# Interface mutations in a nanobody designed against a DUF3368 protein

The target is a DUF3368 domain-containing protein from Thermodesulfobacteriales.

Target sequence: MPEKFVVNASPLIILGKINQLHLLPSLADELVVPYGVFKEILAGSPGDPAREWLNGPGKAFVKEIGPLEPEVLKWDLGLGETEVLTFAYRNRDFIALLDDRAARKCAKTLDIKTKGTLAILVLARKRKLLPDITTVLDRIEQAGFYVSPSLLKAVKRLASE

Starting nanobody, numbered sequentially rather than by an antibody scheme: QVQLVESGGGLVQAGGSLRLSCAASGRTFSDYNMGWFRQAPGKEREFVAAIMWSGGSTYYADSVKGRFTISRDNAKNTVYLQMNSLKPEDTAVYYCAATRNDAYYADGGLAQYWGQGTQVTVSS

In silico complex, binder last:
Amino acid sequence: MPEKFVVNASPLIILGKINQLHLLPSLADELVVPYGVFKEILAGSPGDPAREWLNGPGKAFVKEIGPLEPEVLKWDLGLGETEVLTFAYRNRDFIALLDDRAARKCAKTLDIKTKGTLAILVLARKRKLLPDITTVLDRIEQAGFYVSPSLLKAVKRLASE
Amino acid sequence: QVQLVESGGGLVQAGGSLRLSCAASGRTFSDYNMGWFRQAPGKEREFVAAIMWSGGSTYYADSVKGRFTISRDNAKNTVYLQMNSLKPEDTAVYYCAATRNDAYYADGGLAQYWGQGTQVTVSS
Repeated sequence: MPEKFVVNASPLIILGKINQLHLLPSLADELVVPYGVFKEILAGSPGDPAREWLNGPGKAFVKEIGPLEPEVLKWDLGLGETEVLTFAYRNRDFIALLDDRAARKCAKTLDIKTKGTLAILVLARKRKLLPDITTVLDRIEQAGFYVSPSLLKAVKRLASE
Repeated sequence: QVQLVESGGGLVQAGGSLRLSCAASGRTFSDYNMGWFRQAPGKEREFVAAIMWSGGSTYYADSVKGRFTISRDNAKNTVYLQMNSLKPEDTAVYYCAATRNDAYYADGGLAQYWGQGTQVTVSS
């Protein structure tokens, strides 16, 4: 089943650092990068792979979101998270790609579908877009992303199912 | 919203010790991965140490492993960096950082909140 994603900054940054940004358009028929997320990444370090991607092939996915949703604004999240959740609230067939736990709690409360970055890697493994989950998790760690041992164990288990 | 305030910096002789503190204000400190970064003059900010919100897992830059210890006290909304066997190379402004993301990125790109920094100077 083709997916539709609206993506926050964190998944773009992580996937960029492990050279896996291609997974997003490979997994999804529609991919949306809210303009607020685009601005957050452009404000980051020069040379960051997500920043380079958004100035190149990723620019085609950038979209202005329009007025922010009052039900999301109650959660006092960052602009990027608020735009992601606003879009997904109004477009229920989209999955919001979010790593922030408060943003994911907001999504659960509003019945918005979500996946974190590690769940995207599990999905990609299940779709055979990745040859191995352990190698990719090692790359995440080598890129300087630190994830709890219990979460790593859960990701490995889910990827083998 | 979280505010982070570092303290405990200062001047110390090589081989000495310092303990940095980072006091957090605001809601749900226990939900945050906490980290320390440092920036020496003319250099890029670099990762020092992180402690995860769940389970207390810790991570260290290779340059500080065995000398520095990160810890947290959720009751006091405080994260600590115990710095032992200090070297002149450890001289930097030290920053506390926080994120609720499931991952903690070493260059600070996923940090949601930053402190103002505290100066550590190690003399020979």

All structures and binding outcomes here are computed predictions, not assay measurements.

## CDR2 and CDR3 against the target's loops

The first mutant changes M to S at position 52 and Y to F at position 104 of the binder, and predicted binding worsens. Both original side chains rest against target Y146. S52 makes no lasting contact, F104 keeps only its backbone hydrogen bond to Y146, and binder A103 leaves target F145. Thinner packing along this loop may explain the loss, and the starting design remains the running best.

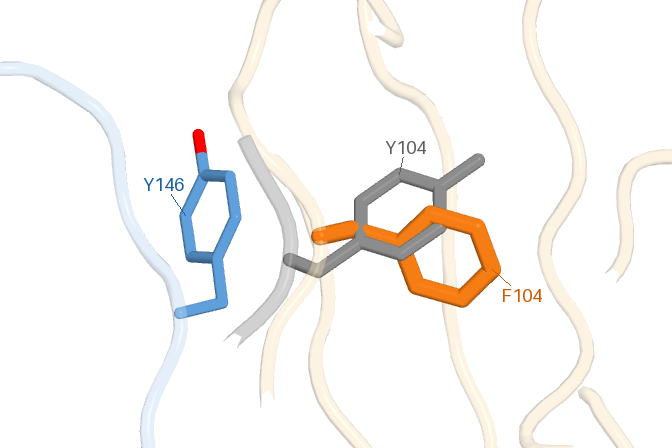
Y to F at position 104 beside target Y146, with the old side chain gray, the new one orange and the target blue. Only one of the repeated predictions is pictured each time, with dashes for its possible hydrogen bonds; only those that persist from model to model count as bonds in the text.

Introduced together, R to Y at position 100 and G to I at position 109 produce a large loss in predicted binding. Binder R100 forms a salt bridge with target D100, while binder G109 only grazes target I13. The mutant cannot be placed reliably, so lost charge pairing and added bulk are only possible causes.

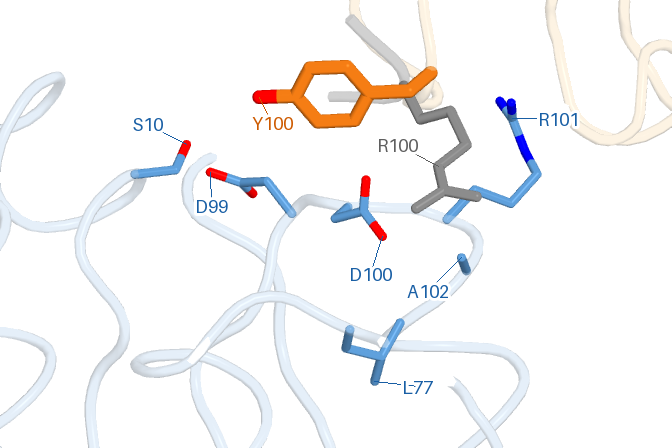
R to Y at position 100, with target D99, D100, R101 and A102.

The mutant with A to Y at position 103 is predicted to bind more strongly than the running best. Alanine touches only target F145. Tyrosine also reaches target I14, D99, T117, L118 and V147, and hydrogen-bonds to the L118 backbone. The ring appears to fill a largely nonpolar pocket, outweighing the loss of the salt bridge between binder D107 and target K17. This mutation is carried forward.

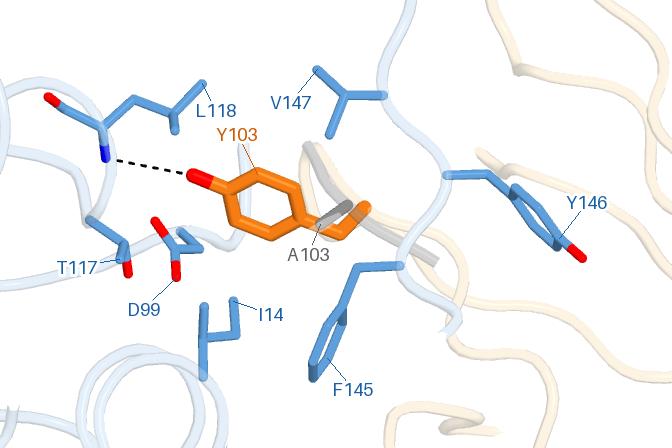
A to Y at position 103, among target I14, D99, L118, F145 and V147.

## CDR3 and the surfaces around target D99 and G144

Swapped into the running best, N to R at position 101 and D to Y at position 102 severely impair modelled binding. Binder N101 hydrogen-bonds to target S10 and the D100 backbone, and binder D102 forms salt bridges with target R101 and R104. No dependable complex emerges for the mutant; two large side chains may overcrowd this polar network.

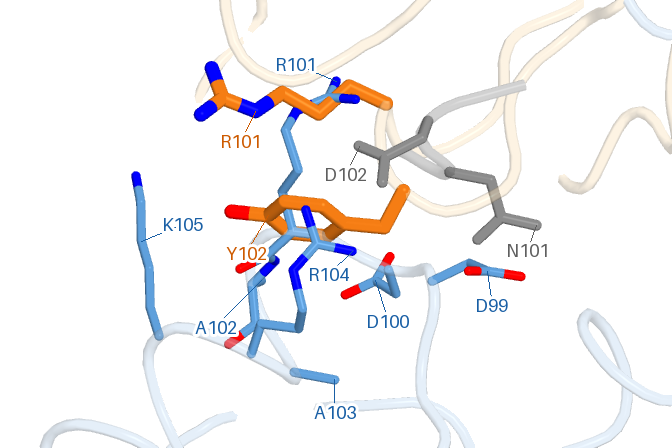
N to R at position 101 and D to Y at position 102, laid onto the earlier design's pose near target D99, D100, R101 and R104.

The mutant with N to R at position 33 and Y to N at position 105 is expected to bind far less avidly than the running best. Binder N33 merely brushes target R101, whereas binder Y105 hydrogen-bonds to target K17 and lies against K17, G144 and F145. Losing the ring is a plausible cause, but the mutant's placement is uncertain and the arginine may contribute.

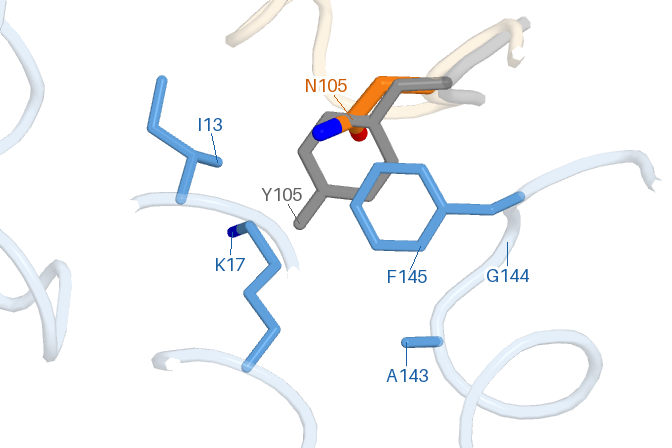
Y to N at position 105, with target K17, G144 and F145.

With N to E at position 101 alone, the binder loses predicted affinity. Glutamate retains the hydrogen bonds to target S10 and the D100 backbone, but brings a negative charge close to target E81, D99 and D100. Repulsion from this acidic cluster is the likely cost.

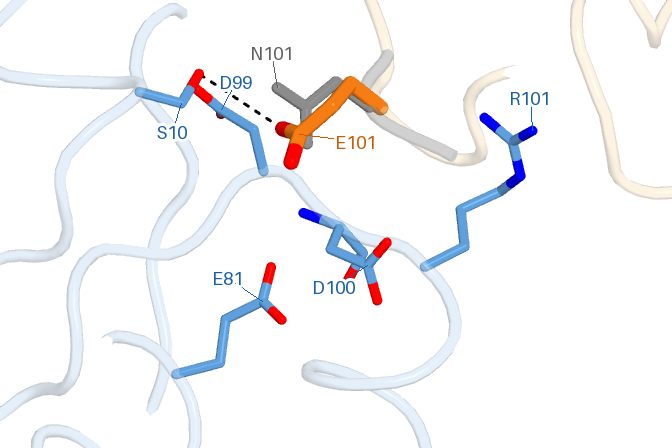
N to E at position 101, with target S10, E81, D99 and D100.

For R to T at position 100 with D to N at position 102, predicted binding holds steady. Binder T100 hydrogen-bonds to target D100 in place of the salt bridge. Binder N102 gives up its predecessor's salt bridges, but hydrogen-bonds to the backbone of target D99 and no longer repels that residue. These exchanges, with a new salt bridge from binder D31 to target K105, seem to balance. The running best is unchanged.

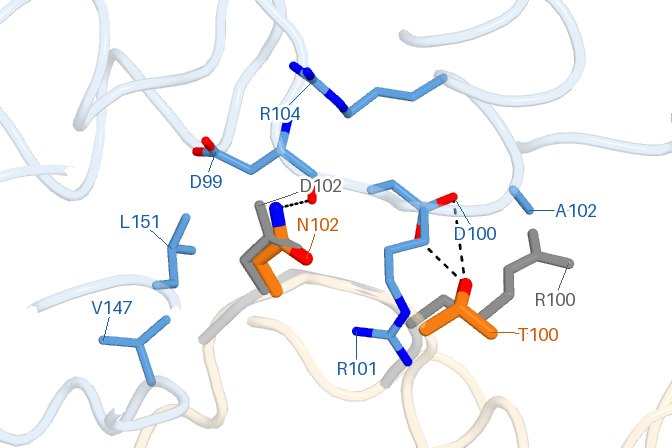
R to T at position 100 and D to N at position 102, with target D99, D100, R101 and R104.

Introducing Y to S at position 103 produces a large loss in computed binding. Serine only skims target I14, Y146 and V147, and binder Y105 loses its hydrogen bond to target K17. Like the comparison with alanine, this suggests that the pocket needs a large side chain and that a hydroxyl alone is insufficient.

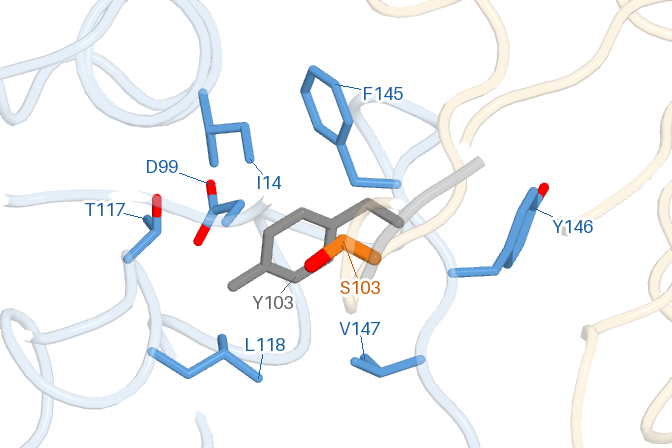
Y to S at position 103, among target I14, L118, F145, Y146 and V147.

The mutant carrying R to W at position 100 and A to Q at position 106 is predicted to bind much less strongly than the running best. It removes the arginine that pairs with target D100 and enlarges an alanine that sits against target G144, backbone bonded to backbone. Either site may lack room, but without a trustworthy pose the cause stays open.

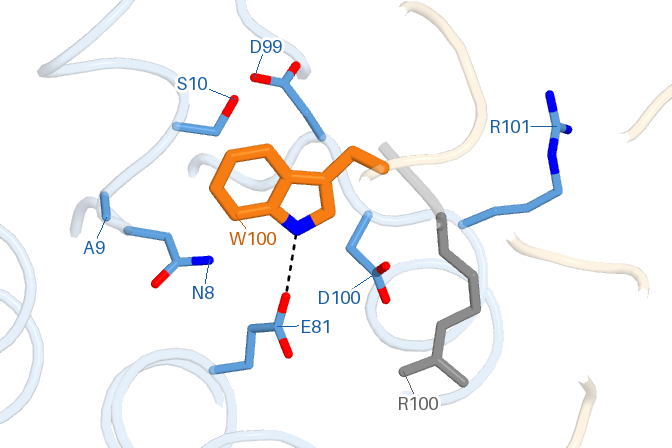
R to W at position 100, with target S10, E81, D99, D100 and R101.

Swapping in Y to I at position 59 and D to Y at position 102 impairs predicted binding. Binder I59 still touches target Y146 but cannot supply tyrosine's hydrogen bond to the V147 backbone, and binder F47 loses contact with Y146. Binder Y102 lies against target R101 and R104 without pairing with their charges. Either mutation could account for the decline.

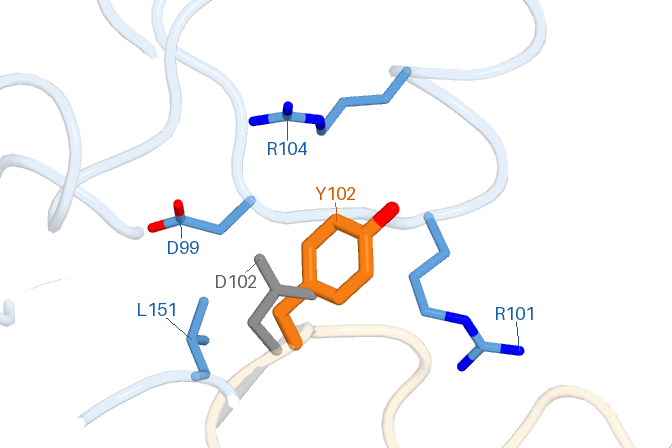
D to Y at position 102, with target D99, R101, R104 and L151.

The mutant with D to G at position 102 is expected to bind far less avidly than the running best. Glycine keeps the backbone hydrogen bond with target D99 but loses the salt bridges to target R101 and R104 and the contact with L151. Because asparagine is tolerated in a double mutant, charge may not be the whole explanation; lost side-chain contact and a more flexible loop probably matter too.

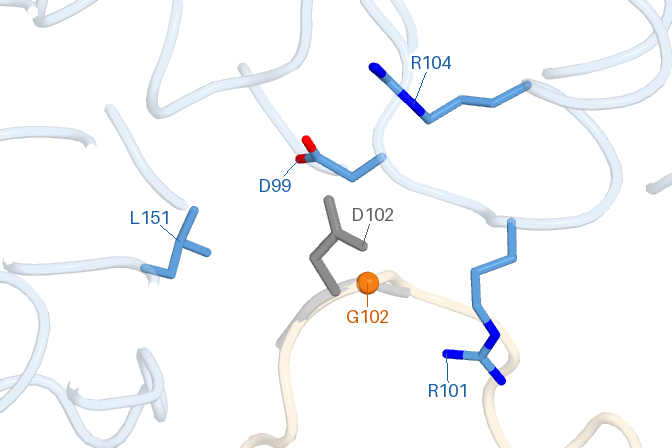
D to G at position 102, with target D99, R101, R104 and L151.

## Contacts around target D100 and Y146

With N to T at position 101 and Y to F at position 104, the binder gains greatly in predicted affinity. Binder T101 stays against target D99 but drops asparagine's hydrogen bonds to target S10 and D100. Binder F104 keeps its backbone bond to target Y146, although neither it nor binder M52 now sits closely against that ring. These contact losses do not explain the gain, and neither mutation is tested alone. Both are carried forward.

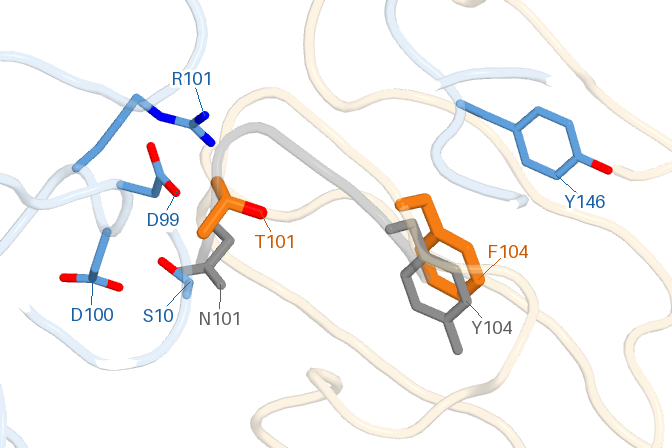
N to T at position 101 and Y to F at position 104, with target S10, D99, D100 and Y146.

For Y to T at position 32 with R to G at position 100, predicted binding worsens. Binder position 32 only grazes target R101 with either residue. Binder G100 keeps backbone bonding to R101 but loses the salt bridge to target D100 and the packing along D100 to A102, making it the likelier cause.

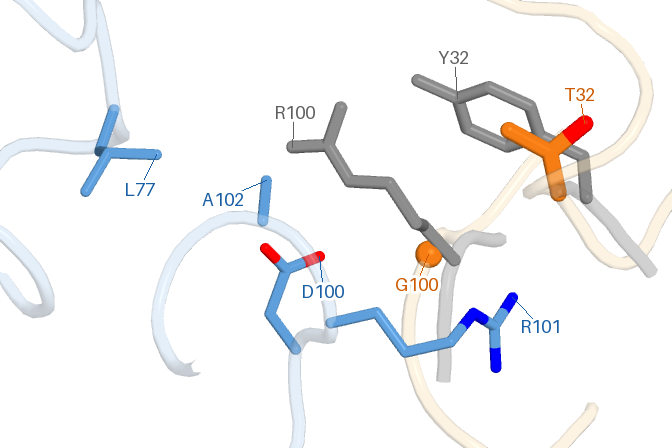
Y to T at position 32 and R to G at position 100, with target L77, D100, R101 and A102.

Introduced into the running best, Y to L at position 59 produces no net change in modelled binding. Leucine loses the hydrogen bond to the target V147 backbone but touches V147 and P149 as well as Y146. Broader nonpolar contact apparently compensates. The mutation is not retained.

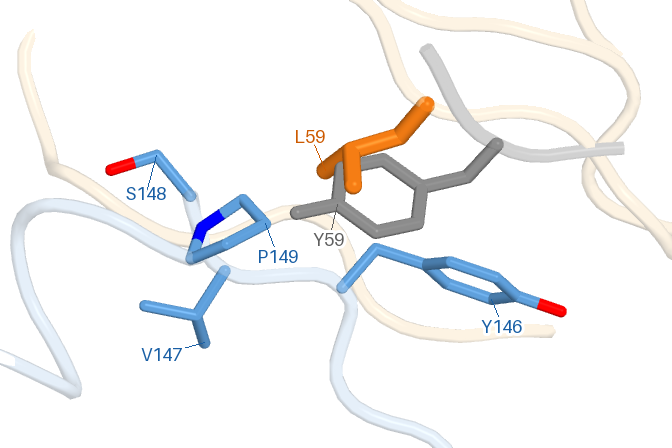
Y to L at position 59, with target Y146, V147, S148 and P149.

The mutant with M to L at position 52 and D to G at position 107 is predicted to bind more strongly than the running best. Methionine only brushes target Y146 to S148, whereas leucine settles against V147 and S148. Binder position 107 has no persistent target contact before or after. The contacts point to leucine, although an effect of glycine on loop shape cannot be excluded. Both mutations are carried forward.

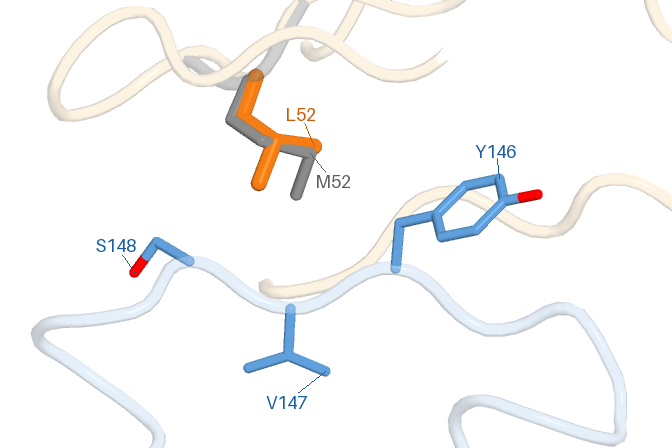
M to L at position 52, with target Y146, V147 and S148.

Swapped into the running best, L to K at position 52 severely impairs predicted binding. The packing against target V147 and S148 disappears, as do binder Y59's hydrogen bond to V147 and binder D102's salt bridge to target R101. As with serine earlier, a polar side chain seems ill suited to this patch.

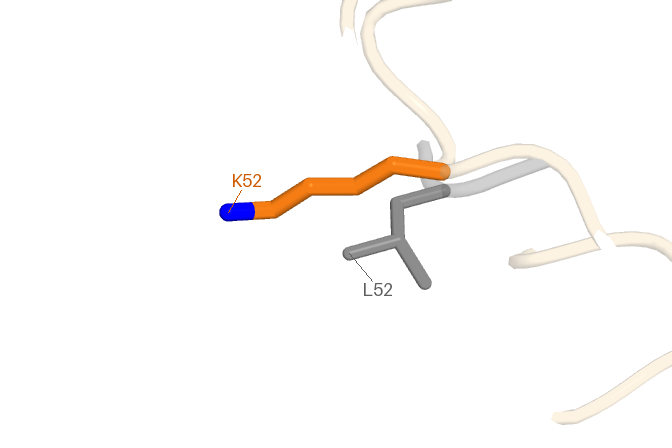
L to K at position 52, with the old binder laid onto the new pose and no target residue near enough to draw.

## The interface as a whole

The best design combines M to L at position 52, N to T at position 101, A to Y at position 103, Y to F at position 104 and D to G at position 107. Its interface is confidently modelled, and it is predicted to bind far better than the start.

Final sequence: QVQLVESGGGLVQAGGSLRLSCAASGRTFSDYNMGWFRQAPGKEREFVAAILWSGGSTYYADSVKGRFTISRDNAKNTVYLQMNSLKPEDTAVYYCAATRTDYFYAGGGLAQYWGQGTQVTVSS

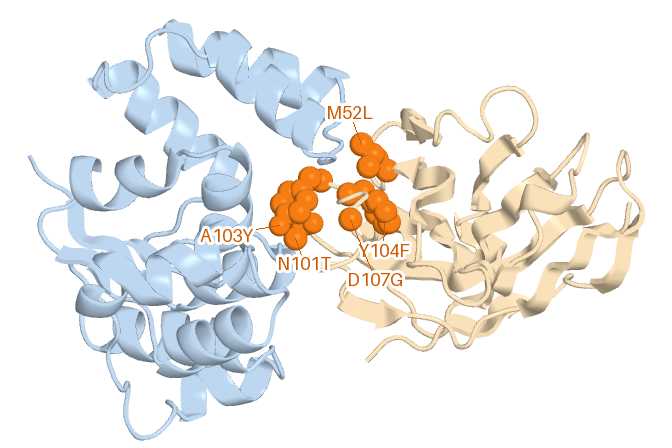
The final complex, with the target pale blue, the binder pale orange and side chains that differ from the start as orange spheres.

The predictions favor a CDR3 that spans the target's charged D99 to R104 segment and its G144 to V147 loop. In the binder, a large aromatic at 103 fills the pocket by target I14 and F145, the backbones of F104 and A106 bond to the loop, and Y105 meets target K17. Binder position 101 appears to suit a small neutral residue, while 100 and 102 suit charged or polar side chains that complement target D100 and R101. In CDR2, the predictions favor nonpolar leucine at 52 and accept tyrosine or leucine at 59.

They disfavor negative charge at binder position 101, glycine at 102, a small residue at 103 and lysine at 52. On the weaker evidence of double mutants, they also disfavor aromatics at 100 or 102, glycine at 100, loss of the ring at 105 and extra bulk at 106.